# Reading a designed interface, one substitution at a time: a minibinder against a DUF2393 domain-containing protein

The target is the DUF2393 domain-containing protein from a Calditrichota bacterium, or possibly one domain of it.

Target sequence: MLKQMVLFVATFFLLNSSGCGENSVTGSADVRLIKNIEFTITDKINRGNELYVKGIVKNKNKSTVRPLWYVEGDFYSDNSFTLKLGGDNTSINYSLAKNETTIFELRFSSSKYNESDYPNFAVKNLRAFHEE

Starting binder sequence: SEEEDRLIEEKSGYTYEELAERFIRGILEEAGEADEADVRELLEILMALRNGTYTTEHTREFDEVAEKYGFDAFDFLQYLRSEFDRELERILQ

Folding the sequences together gives this model.
Amino acid sequence: MLKQMVLFVATFFLLNSSGCGENSVTGSADVRLIKNIEFTITDKINRGNELYVKGIVKNKNKSTVRPLWYVEGDFYSDNSFTLKLGGDNTSINYSLAKNETTIFELRFSSSKYNESDYPNFAVKNLRAFHEE
Amino acid sequence: SEEEDRLIEEKSGYTYEELAERFIRGILEEAGEADEADVRELLEILMALRNGTYTTEHTREFDEVAEKYGFDAFDFLQYLRSEFDRELERILQ
Repeated sequence: MLKQMVLFVATFFLLNSSGCGENSVTGSADVRLIKNIEFTITDKINRGNELYVKGIVKNKNKSTVRPLWYVEGDFYSDNSFTLKLGGDNTSINYSLAKNETTIFELRFSSSKYNESDYPNFAVKNLRAFHEE
Repeated sequence: SEEEDRLIEEKSGYTYEELAERFIRGILEEAGEADEADVRELLEILMALRNGTYTTEHTREFDEVAEKYGFDAFDFLQYLRSEFDRELERILQ
């Protein structure tokens, strides 16, 4: 039973990868923006080795957002957006119907910046998109 | 949509909420022992997400249930939602 739970979680985790910290060339070059998506950040946490954001995304369109779709955002050093640290995106592999909400998360880690230096980091330019 | 919900009920004999409850219970049973309080809580949260009434309190509750069953919360939500979507598509075929 415990081994089955571990295998299940491991298999699930391996199937749901994201491009955190990687070059998202395809995501940035060929995207179709999804308009009328409302974002609310609910948590910002500096974990020391990564910057973490969690929030709620709402579909304000009359049509369903179909998988595979993505949420992206830009991490900044502070609430005045003094230094852009980098971007991240996360894929969502299920539909979001009209007026439905779901949870999104974004993460940032880098060999260039020491995340612990940015206790008051900020995120802006939150967007949803499909890959072309 | 309301139309898809009606068709789901017509084809399956269950409402959307009833199907979600059965599906959640099945997933928790595969992960271990399905605690009925956890089934109810996950169902409430899923319906709140669907209806746009989700709150930060729901996030805390969801994270607690996911942790109890050994899951990363976001990955668990992805799995739960994607697999339920697949089930609904199968019913609507």

Both the structures and the effects described here come from a structure prediction model, not from measurement, and real binding may differ.

## Step 1: Asn51Val

For the Asn51Val variant, we'd expect binding to be on par with the starting design's, so the parent is unchanged. Residue 51 sits on the binder's helix 3, where the parent's asparagine only grazes the target's Asn99. Valine trades a polar side chain for a greasy one, yet it makes the same marginal contact. The likely reason for the flat result is that this position lies at the edge of the interface, where a change of polarity has little to act on.

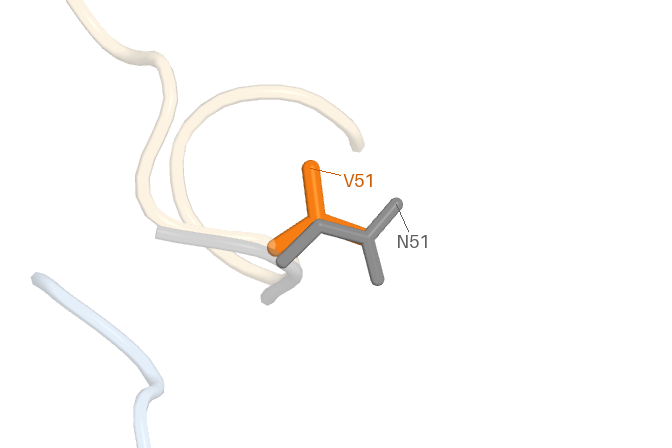
Close-up of Asn51Val, with the old side chain in gray and the new one in orange; no target residue (these are blue where shown) is close enough to be drawn. In every panel, a dashed line is a polar contact in that particular model; the discussion ignores those that don't recur across predictions.

## Step 2: Ala31Pro + Leu49Ile + Leu77Val + Arg81His

Once Ala31Pro, Leu49Ile, Leu77Val and Arg81His are introduced together, the binder is predicted to become a much weaker one, and the parent stays. Ala31, on helix 2, has no steady contact with the target before or after. On helix 3, Leu49 pairs backbone to backbone with the target's Thr101; isoleucine loses that pairing but keeps another backbone hydrogen bond to Thr101 and still packs against Thr101 and Thr102. On helix 5, Val77 keeps the contact with the target's Ile103 and adds Tyr94. Arg81 has the most to lose: its salt bridge with the target's Glu100 and its hydrogen bond to the backbone of Ser95 both vanish, leaving histidine only the packing on Tyr94. The whole pose shifts too. Lost polar contacts probably contribute, but four substitutions arrive at once and the blame cannot be divided.

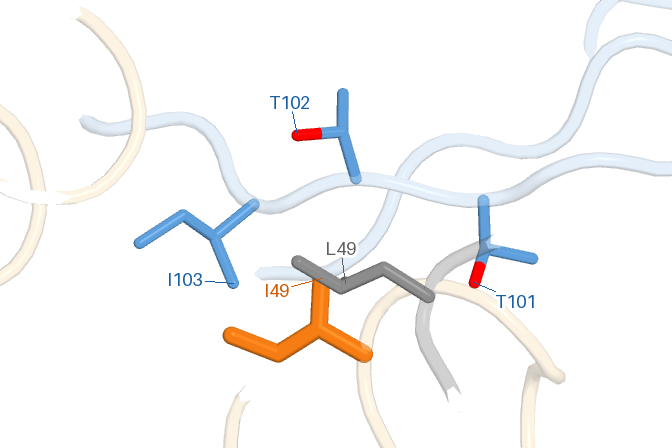
Close-up of Leu49Ile, one of the four substitutions, with the target's Thr101, Thr102 and Ile103.

## Step 3: Phe71Val

If the parent is edited by Phe71Val, it is predicted to bind the target more strongly, and the substitution is carried forward. Residue 71 lies in the loop leading into helix 5. The parent's phenylalanine packs against the target's Val9, whereas the smaller valine makes no steady contact at all. Elsewhere, the binder's Thr59 also lets go of the target's Lys54. Counted by contacts, this should be a loss, so the contacts do not explain the predicted gain. What can be said is that a large aromatic ring is not needed here.

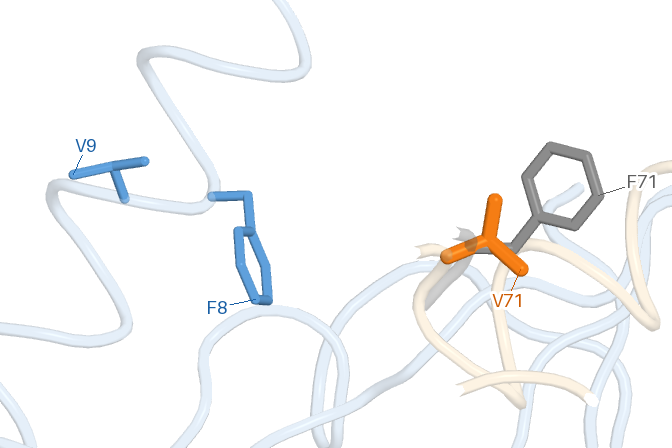
Close-up of Phe71Val, with the target's Phe8 and Val9.

## Step 4: Glu4Arg + Ala48Val + Phe74Tyr + Arg81Leu

For the variant carrying Glu4Arg, Ala48Val, Phe74Tyr and Arg81Leu, we'd expect binding to be weaker than the parent's, and none of the four is kept. Glu4, on helix 1, forms a salt bridge with the target's Arg66; arginine puts a like charge there instead. Ala48, on helix 3, grazes Thr101, and so does valine. On helix 5, Tyr74 keeps the parent phenylalanine's packing on Ile103, Phe104 and Glu105 but drops Thr90. Leu81 still packs on Tyr94 but loses the salt bridge with Glu100 and the hydrogen bond to the Ser95 backbone. The binder's Arg50 picks up a salt bridge with Glu100, while Asp63 loses its own with Lys54. Disturbed charge pairing is a reasonable suspect, though the set does not show which substitution matters most.

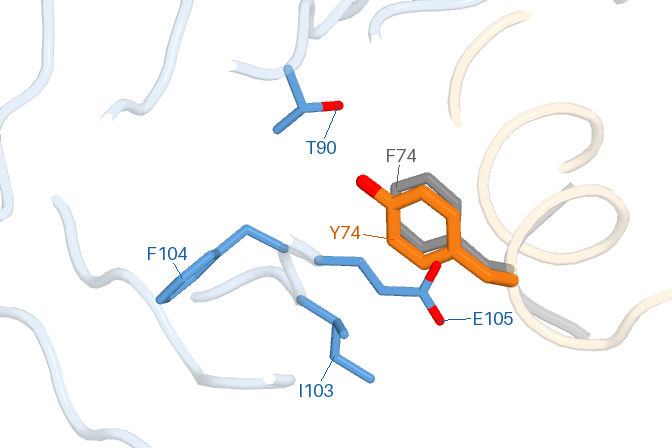
Close-up of Phe74Tyr, one of the four substitutions, with the target's Thr90, Ile103, Phe104 and Glu105.

## Step 5: Gly26Glu

Once Gly26Glu is introduced, the binder is predicted to become neither tighter nor weaker, and the parent stays as it was. Residue 26 is on helix 2 and has no steady contact with the target, either as glycine or as glutamate. The small differences lie elsewhere: the binder's Val71 now packs on the target's Val6, and Phe74 lets go of Thr90. With the new side chain free of the target, a neutral result is unsurprising.

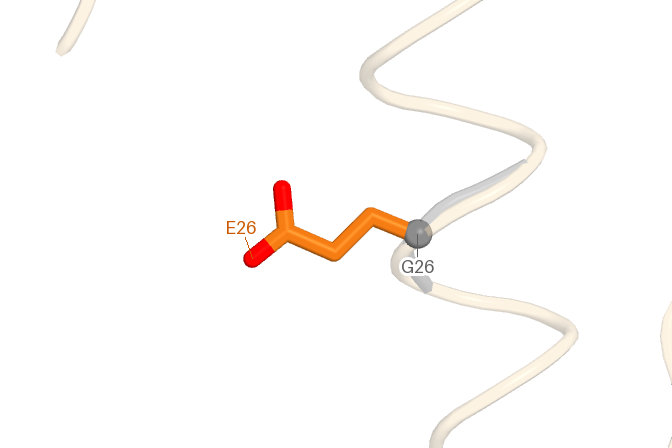
Close-up of Gly26Glu; no target residue is close enough to be drawn.

## Step 6: Glu64Arg + Phe74Gln + Leu77Glu + Gln78Arg

If the parent is edited by Glu64Arg, Phe74Gln, Leu77Glu and Gln78Arg, it is predicted to bind the target far less strongly, and all four are dropped. Residue 64, on helix 4, touches nothing steadily in either form. The other three sit on helix 5. Phe74 packs on the target's Thr90, Ile103, Phe104 and Glu105, and Leu77 on Ile103. Their polar replacements end up elsewhere: Gln74 hydrogen-bonds to Thr64 and packs on Ser95, while Glu77 forms a salt bridge with Arg66 and contacts Tyr94 and Ser95. Arg78 gives up hydrogen bonds to the backbone of Ser91 and Asn93 for a salt bridge with Glu100. The binder adopts a different pose. New polar contacts probably do not repay the lost greasy packing, but the substitutions cannot be separated.

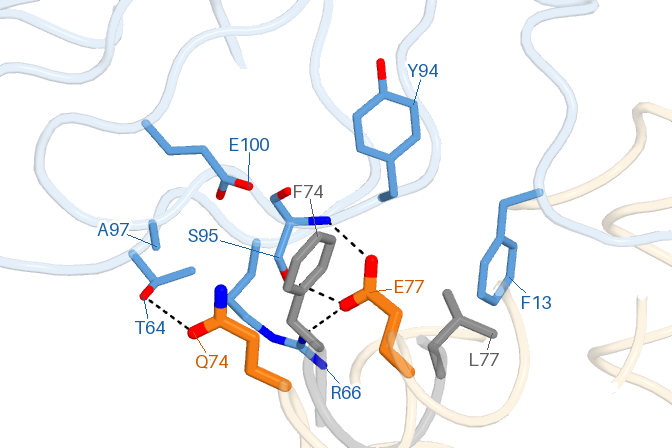
Close-up of Phe74Gln and Leu77Glu, with the target's Phe13, Thr64, Arg66, Tyr94, Ser95, Ala97 and Glu100.

## Step 7: Glu30Gln

For the Glu30Gln variant, we'd expect binding to be on par with the parent's, and the glutamate remains. Residue 30 is on helix 2, where glutamate has no steady contact. Glutamine, similar in size but uncharged, comes just near enough to brush the target's Met1 and Gln4. The binder's Phe74 loses its contact with Thr90. Such light contact at the new side chain fits the absence of any clear predicted effect.

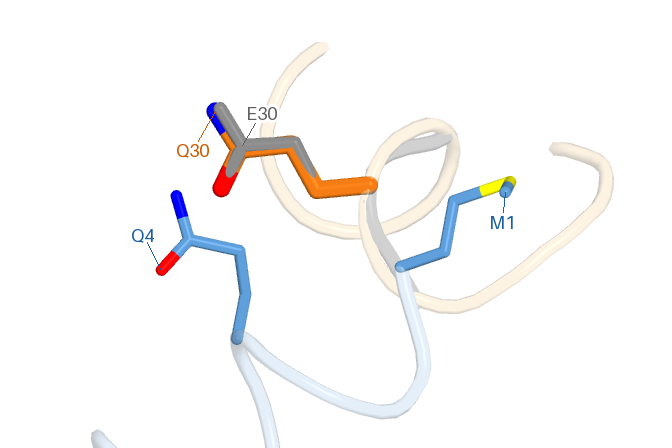
Close-up of Glu30Gln, with the target's Met1 and Gln4.

## Step 8: Arg81Lys

Once Arg81Lys is introduced, the binder is predicted to become weaker, and arginine keeps its place. This is the helix 5 residue that packs on the target's Tyr94, hydrogen-bonds to the Ser95 backbone and forms a salt bridge with Glu100. Lysine preserves the charge, the salt bridge and the packing, but not the hydrogen bond. Around it, the binder's Asp85 gains packing on Tyr94, and Phe74 loses Thr90. The likely reason is that lysine has fewer hydrogen-bonding groups than arginine and cannot serve both polar partners as well.

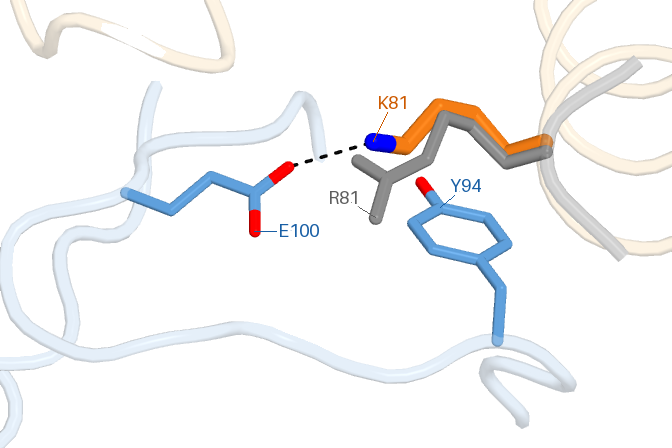
Close-up of Arg81Lys, with the target's Tyr94 and Glu100.

## Step 9: Asp85Val

If the parent is edited by Asp85Val, it is predicted to bind the target far less strongly, so aspartate is retained. Asp85 lies further along helix 5, and its side chain hydrogen-bonds to the backbone of the target's Ser95. Valine cannot make that bond and only grazes Tyr94. The disturbance spreads: the binder's Arg81 moves its hydrogen bond from the Ser95 backbone to that of Thr101, and Glu4 loses its salt bridge with Arg66. A greasy side chain probably fails here because the exposed backbone it faces wants a polar partner.

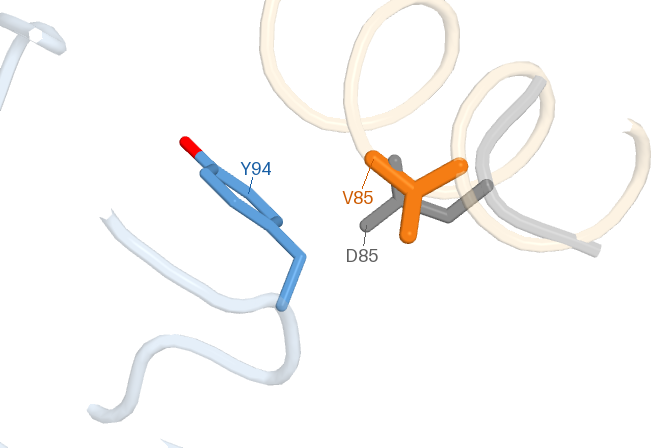
Close-up of Asp85Val, with the target's Tyr94.

## Step 10: Arg50Pro

For the Arg50Pro variant, we'd expect binding to be much weaker than the parent's, and arginine stays. Arg50 is on helix 3, next to the residue that pairs with Thr101, and it packs on the target's Glu100. With proline, the model no longer settles on a trustworthy placement of the binder, so there are no new contacts worth reading. Proline is a poor fit inside a helix, and a disturbed helix 3 is the likeliest cause.

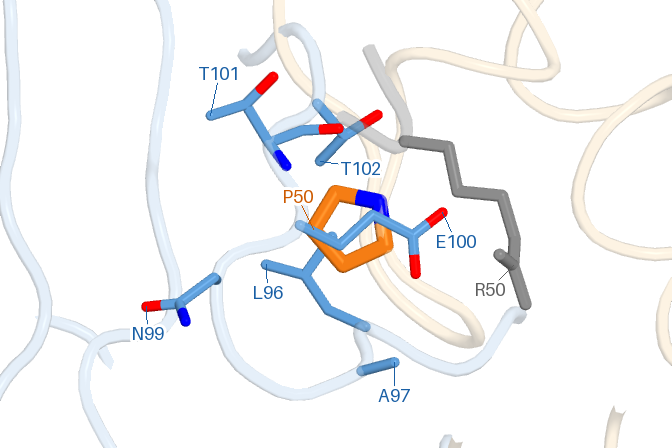
Close-up of Arg50Pro laid onto the earlier pose, with the target's Leu96, Ala97, Asn99, Glu100, Thr101 and Thr102.

## Step 11: Arg22Gln + Gly26Glu + Glu30Gln + Leu49Met

Once Arg22Gln, Gly26Glu, Glu30Gln and Leu49Met are introduced together, the binder is predicted to become tighter, and all four are carried forward. Residues 22, 26 and 30 are on helix 2 and have no steady target contact before or after. Met49, on helix 3, keeps the backbone pairing with the target's Thr101, gives up a second backbone hydrogen bond there, and trades packing on Thr102 for packing on Ile103. The binder's Asp72 also gains a salt bridge with Arg107. Gly26Glu and Glu30Gln each looked neutral alone, but Arg22Gln and Leu49Met have not been tried alone, so the source of the gain stays open.

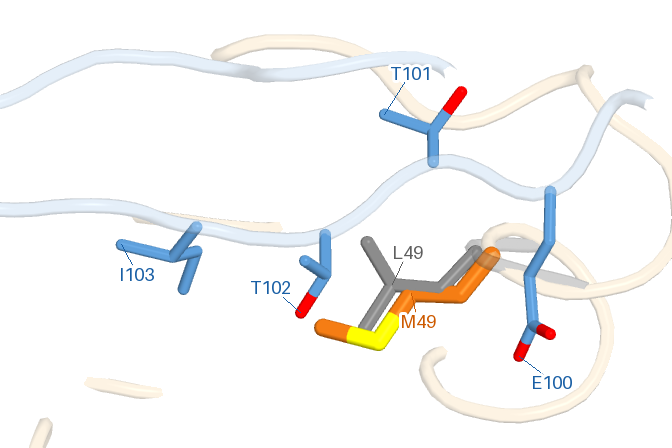
Close-up of Leu49Met, one of the four substitutions, with the target's Glu100, Thr101, Thr102 and Ile103.

## Step 12: Arg81Met

If the parent is edited by Arg81Met, it is predicted to bind the target far less strongly, and arginine remains. Methionine is long and flexible enough to keep packing on the target's Tyr94, but being uncharged it loses both the salt bridge with Glu100 and the hydrogen bond to the Ser95 backbone. The packing alone is apparently not enough; the polar contacts seem to carry most of this residue's value.

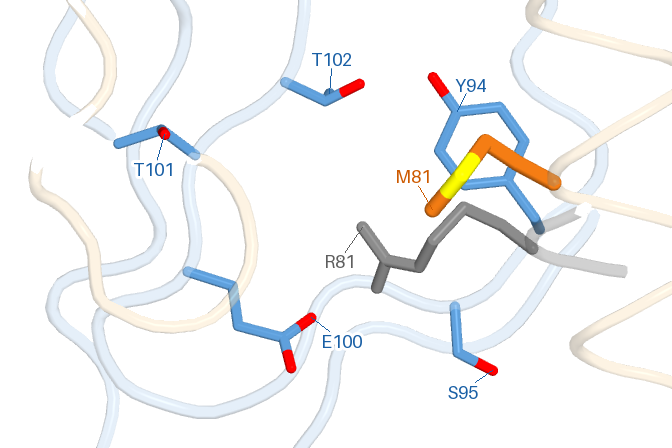
Close-up of Arg81Met, with the target's Tyr94, Ser95, Glu100, Thr101 and Thr102.

## Step 13: Arg81Tyr

For the Arg81Tyr variant, we'd expect binding to be much weaker than the parent's, which is left unchanged. Tyrosine sets an aromatic ring against the target's Tyr94, but again the salt bridge with Glu100 and the hydrogen bond to Ser95 are gone. The pose shifts. The binder's Phe23 gains Leu2 and Met5, and Gln30 gains Val6, while Met49 loses Ile103, Phe74 loses Thr90 and Ser82 loses Asn93. An aromatic ring probably cannot stand in for a positive charge beside Glu100.

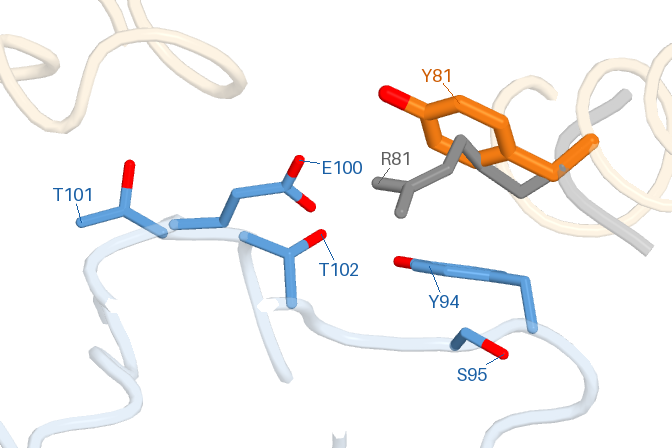
Close-up of Arg81Tyr, with the target's Tyr94, Ser95, Glu100, Thr101 and Thr102.

## Step 14: Tyr79Met

Once Tyr79Met is introduced, the binder is predicted to become neither tighter nor weaker, and tyrosine stays. Tyr79, on helix 5, has no steady contact in the current parent. Methionine packs on the target's Val9, Phe12 and Phe13, and as the pose shifts, the binder's Phe23 reaches Met5 and Ile27 reaches Val9 and Phe13. Phe74, however, lets go of Ile103. The added greasy contacts look favorable, and why they bring no predicted gain is not clear from the contacts.

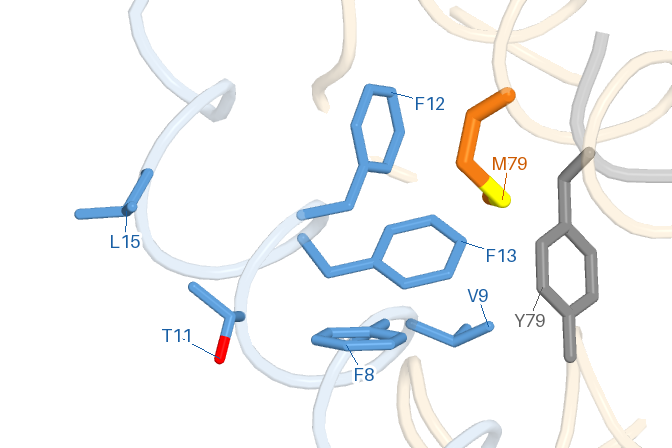
Close-up of Tyr79Met, with the target's Phe8, Val9, Thr11, Phe12, Phe13 and Leu15.

## Step 15: Ala31Ile

If the parent is edited by Ala31Ile, it is predicted to bind the target just as strongly, and alanine is kept. Residue 31, on helix 2, has no steady target contact in either form. The pose nevertheless shifts: the binder's Phe23 packs on Met5, and Val71 and Phe76 pack on Phe13, while Asp72 loses its salt bridge with Arg107. Greasy contacts gained and a charged one lost may roughly cancel.

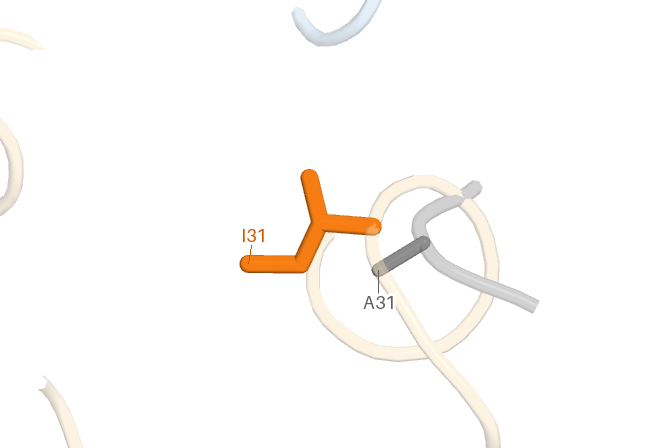
Close-up of Ala31Ile; no target residue is close enough to be drawn.

## Step 16: Ser82Leu

For the Ser82Leu variant, we'd expect binding to be weaker than the parent's, so serine stays. Ser82 is on helix 5 and packs on the target's Asn93. Leucine packs there too, and the binder's Met49 even gains a backbone hydrogen bond to Thr101. The contact list therefore shows no loss. A plausible reason is that a bulky, greasy side chain suits polar Asn93 less well than a small polar one.

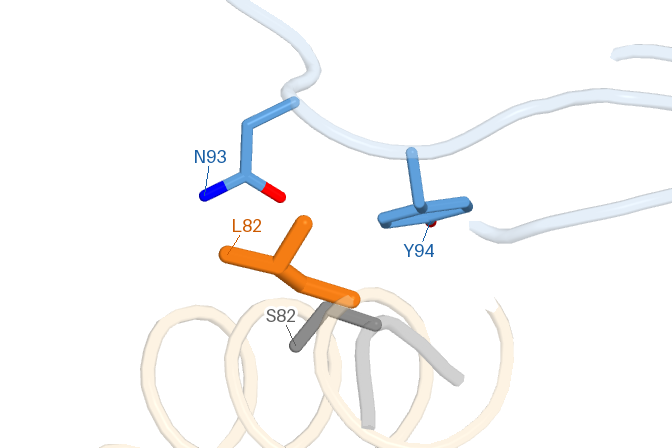
Close-up of Ser82Leu, with the target's Asn93 and Tyr94.

## Step 17: Tyr54Leu

Once Tyr54Leu is introduced, the binder is predicted to become tighter, and leucine is carried forward. Residue 54 is in the loop between helices 3 and 4. Tyrosine packs on the target's Ile56 and Ile103; leucine keeps Ile56 and exchanges Ile103 for Thr101 and Thr102. The pose shifts, and the backbones of the binder's Ala48 and Met49 each gain a hydrogen bond to Thr101, while Glu26 now packs on Leu2. On the other side, Phe74 loses Ile103 and Asp85 loses a hydrogen bond to Ser95. The gain may come from the smaller side chain letting helix 3 engage Thr101 more fully.

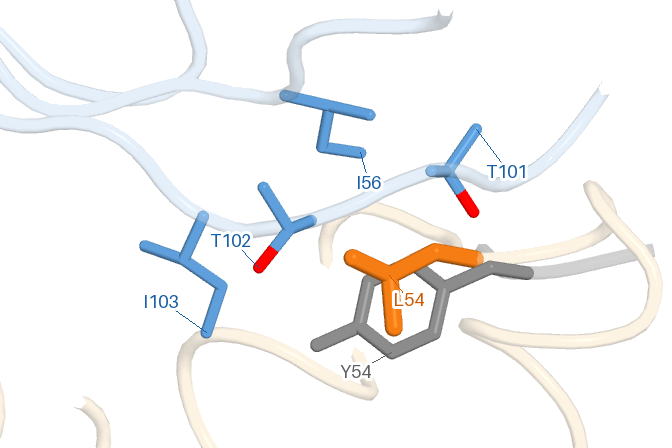
Close-up of Tyr54Leu, with the target's Ile56, Thr101, Thr102 and Ile103.

## Step 18: Glu26Asn

If the parent is edited by Glu26Asn, it is predicted to bind the target just as strongly, and glutamate stays. In the current parent, Glu26 on helix 2 packs on the target's Leu2; the shorter asparagine does not reach it. The binder's Arg50 gains a salt bridge with Glu100, and Val71 loses Phe12. The contact with Leu2 is probably worth little, since a charged side chain is no natural partner for a greasy one.

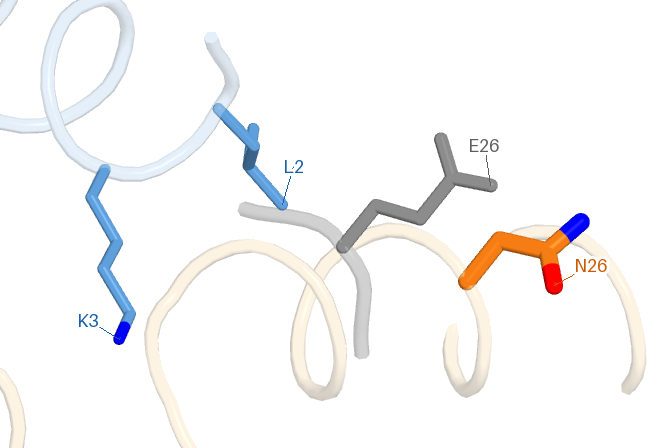
Close-up of Glu26Asn, with the target's Leu2 and Lys3.

## Step 19: Gln22Met

For the Gln22Met variant, we'd expect binding to be on par with the parent's, and glutamine stays. Residue 22, on helix 2, has no steady contact with the target as either glutamine or methionine. The only change nearby is that the binder's Glu26 moves its packing from Leu2 to Val6. With no target surface to cover, a greasier side chain probably has nothing to gain.

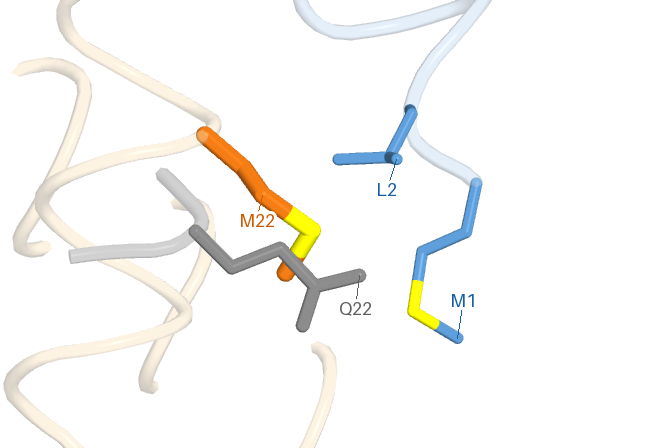
Close-up of Gln22Met, with the target's Met1 and Leu2.

## The final design

The best design carries Arg22Gln, Gly26Glu, Glu30Gln, Leu49Met, Tyr54Leu and Phe71Val, and is predicted to bind far more strongly than the starting one.

Final binder sequence: SEEEDRLIEEKSGYTYEELAEQFIREILEQAGEADEADVRELLEILMAMRNGTLTTEHTREFDEVAEKYGVDAFDFLQYLRSEFDRELERILQ

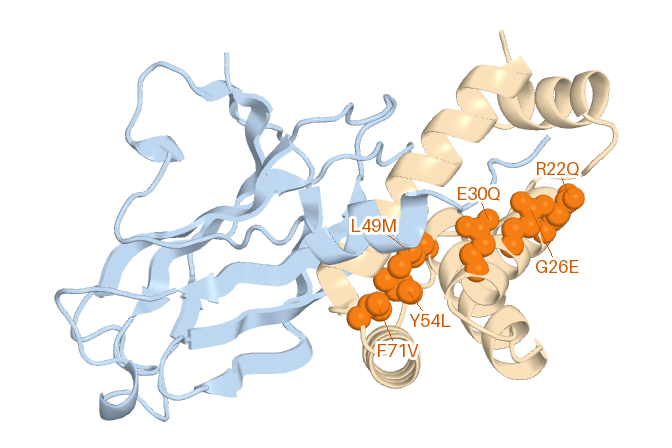
The whole final complex, with the target in pale blue, the binder in pale orange, and the side chains that differ from the start as orange spheres.

## What this target wants from a binder

The predictions favor a helix 5 that brings polar groups to the target's Tyr94–Glu100 stretch. Position 81 should be arginine: lysine is predicted weaker, methionine and tyrosine much weaker, and the histidine and leucine variants also lose ground, though in company. Position 85 wants aspartate, to meet the Ser95 backbone, and position 82 favors small, polar serine over leucine.

Beside these, greasy side chains at 74 and 77 cover the strand around Ile103. Making both polar goes with a large predicted loss, but only alongside other changes. On helix 3, the backbone near residue 49 should stay free to pair with Thr101, so proline at 50 is to be avoided. Methionine at 49 is promising but unproven alone. In the loops, leucine is favored over tyrosine at 54, and valine over phenylalanine at 71: a bigger ring is not automatically better.

Positions 22, 26, 30, 31, 51 and 79 tolerate the single substitutions tried there, so they offer freedom more than affinity, as far as the model can tell. Finally, the final model pairs the binder's Arg60, Asp63 and Asp72 with the target's Asp43, Lys54 and Arg107. Those charges look worth keeping, although no step tests them directly.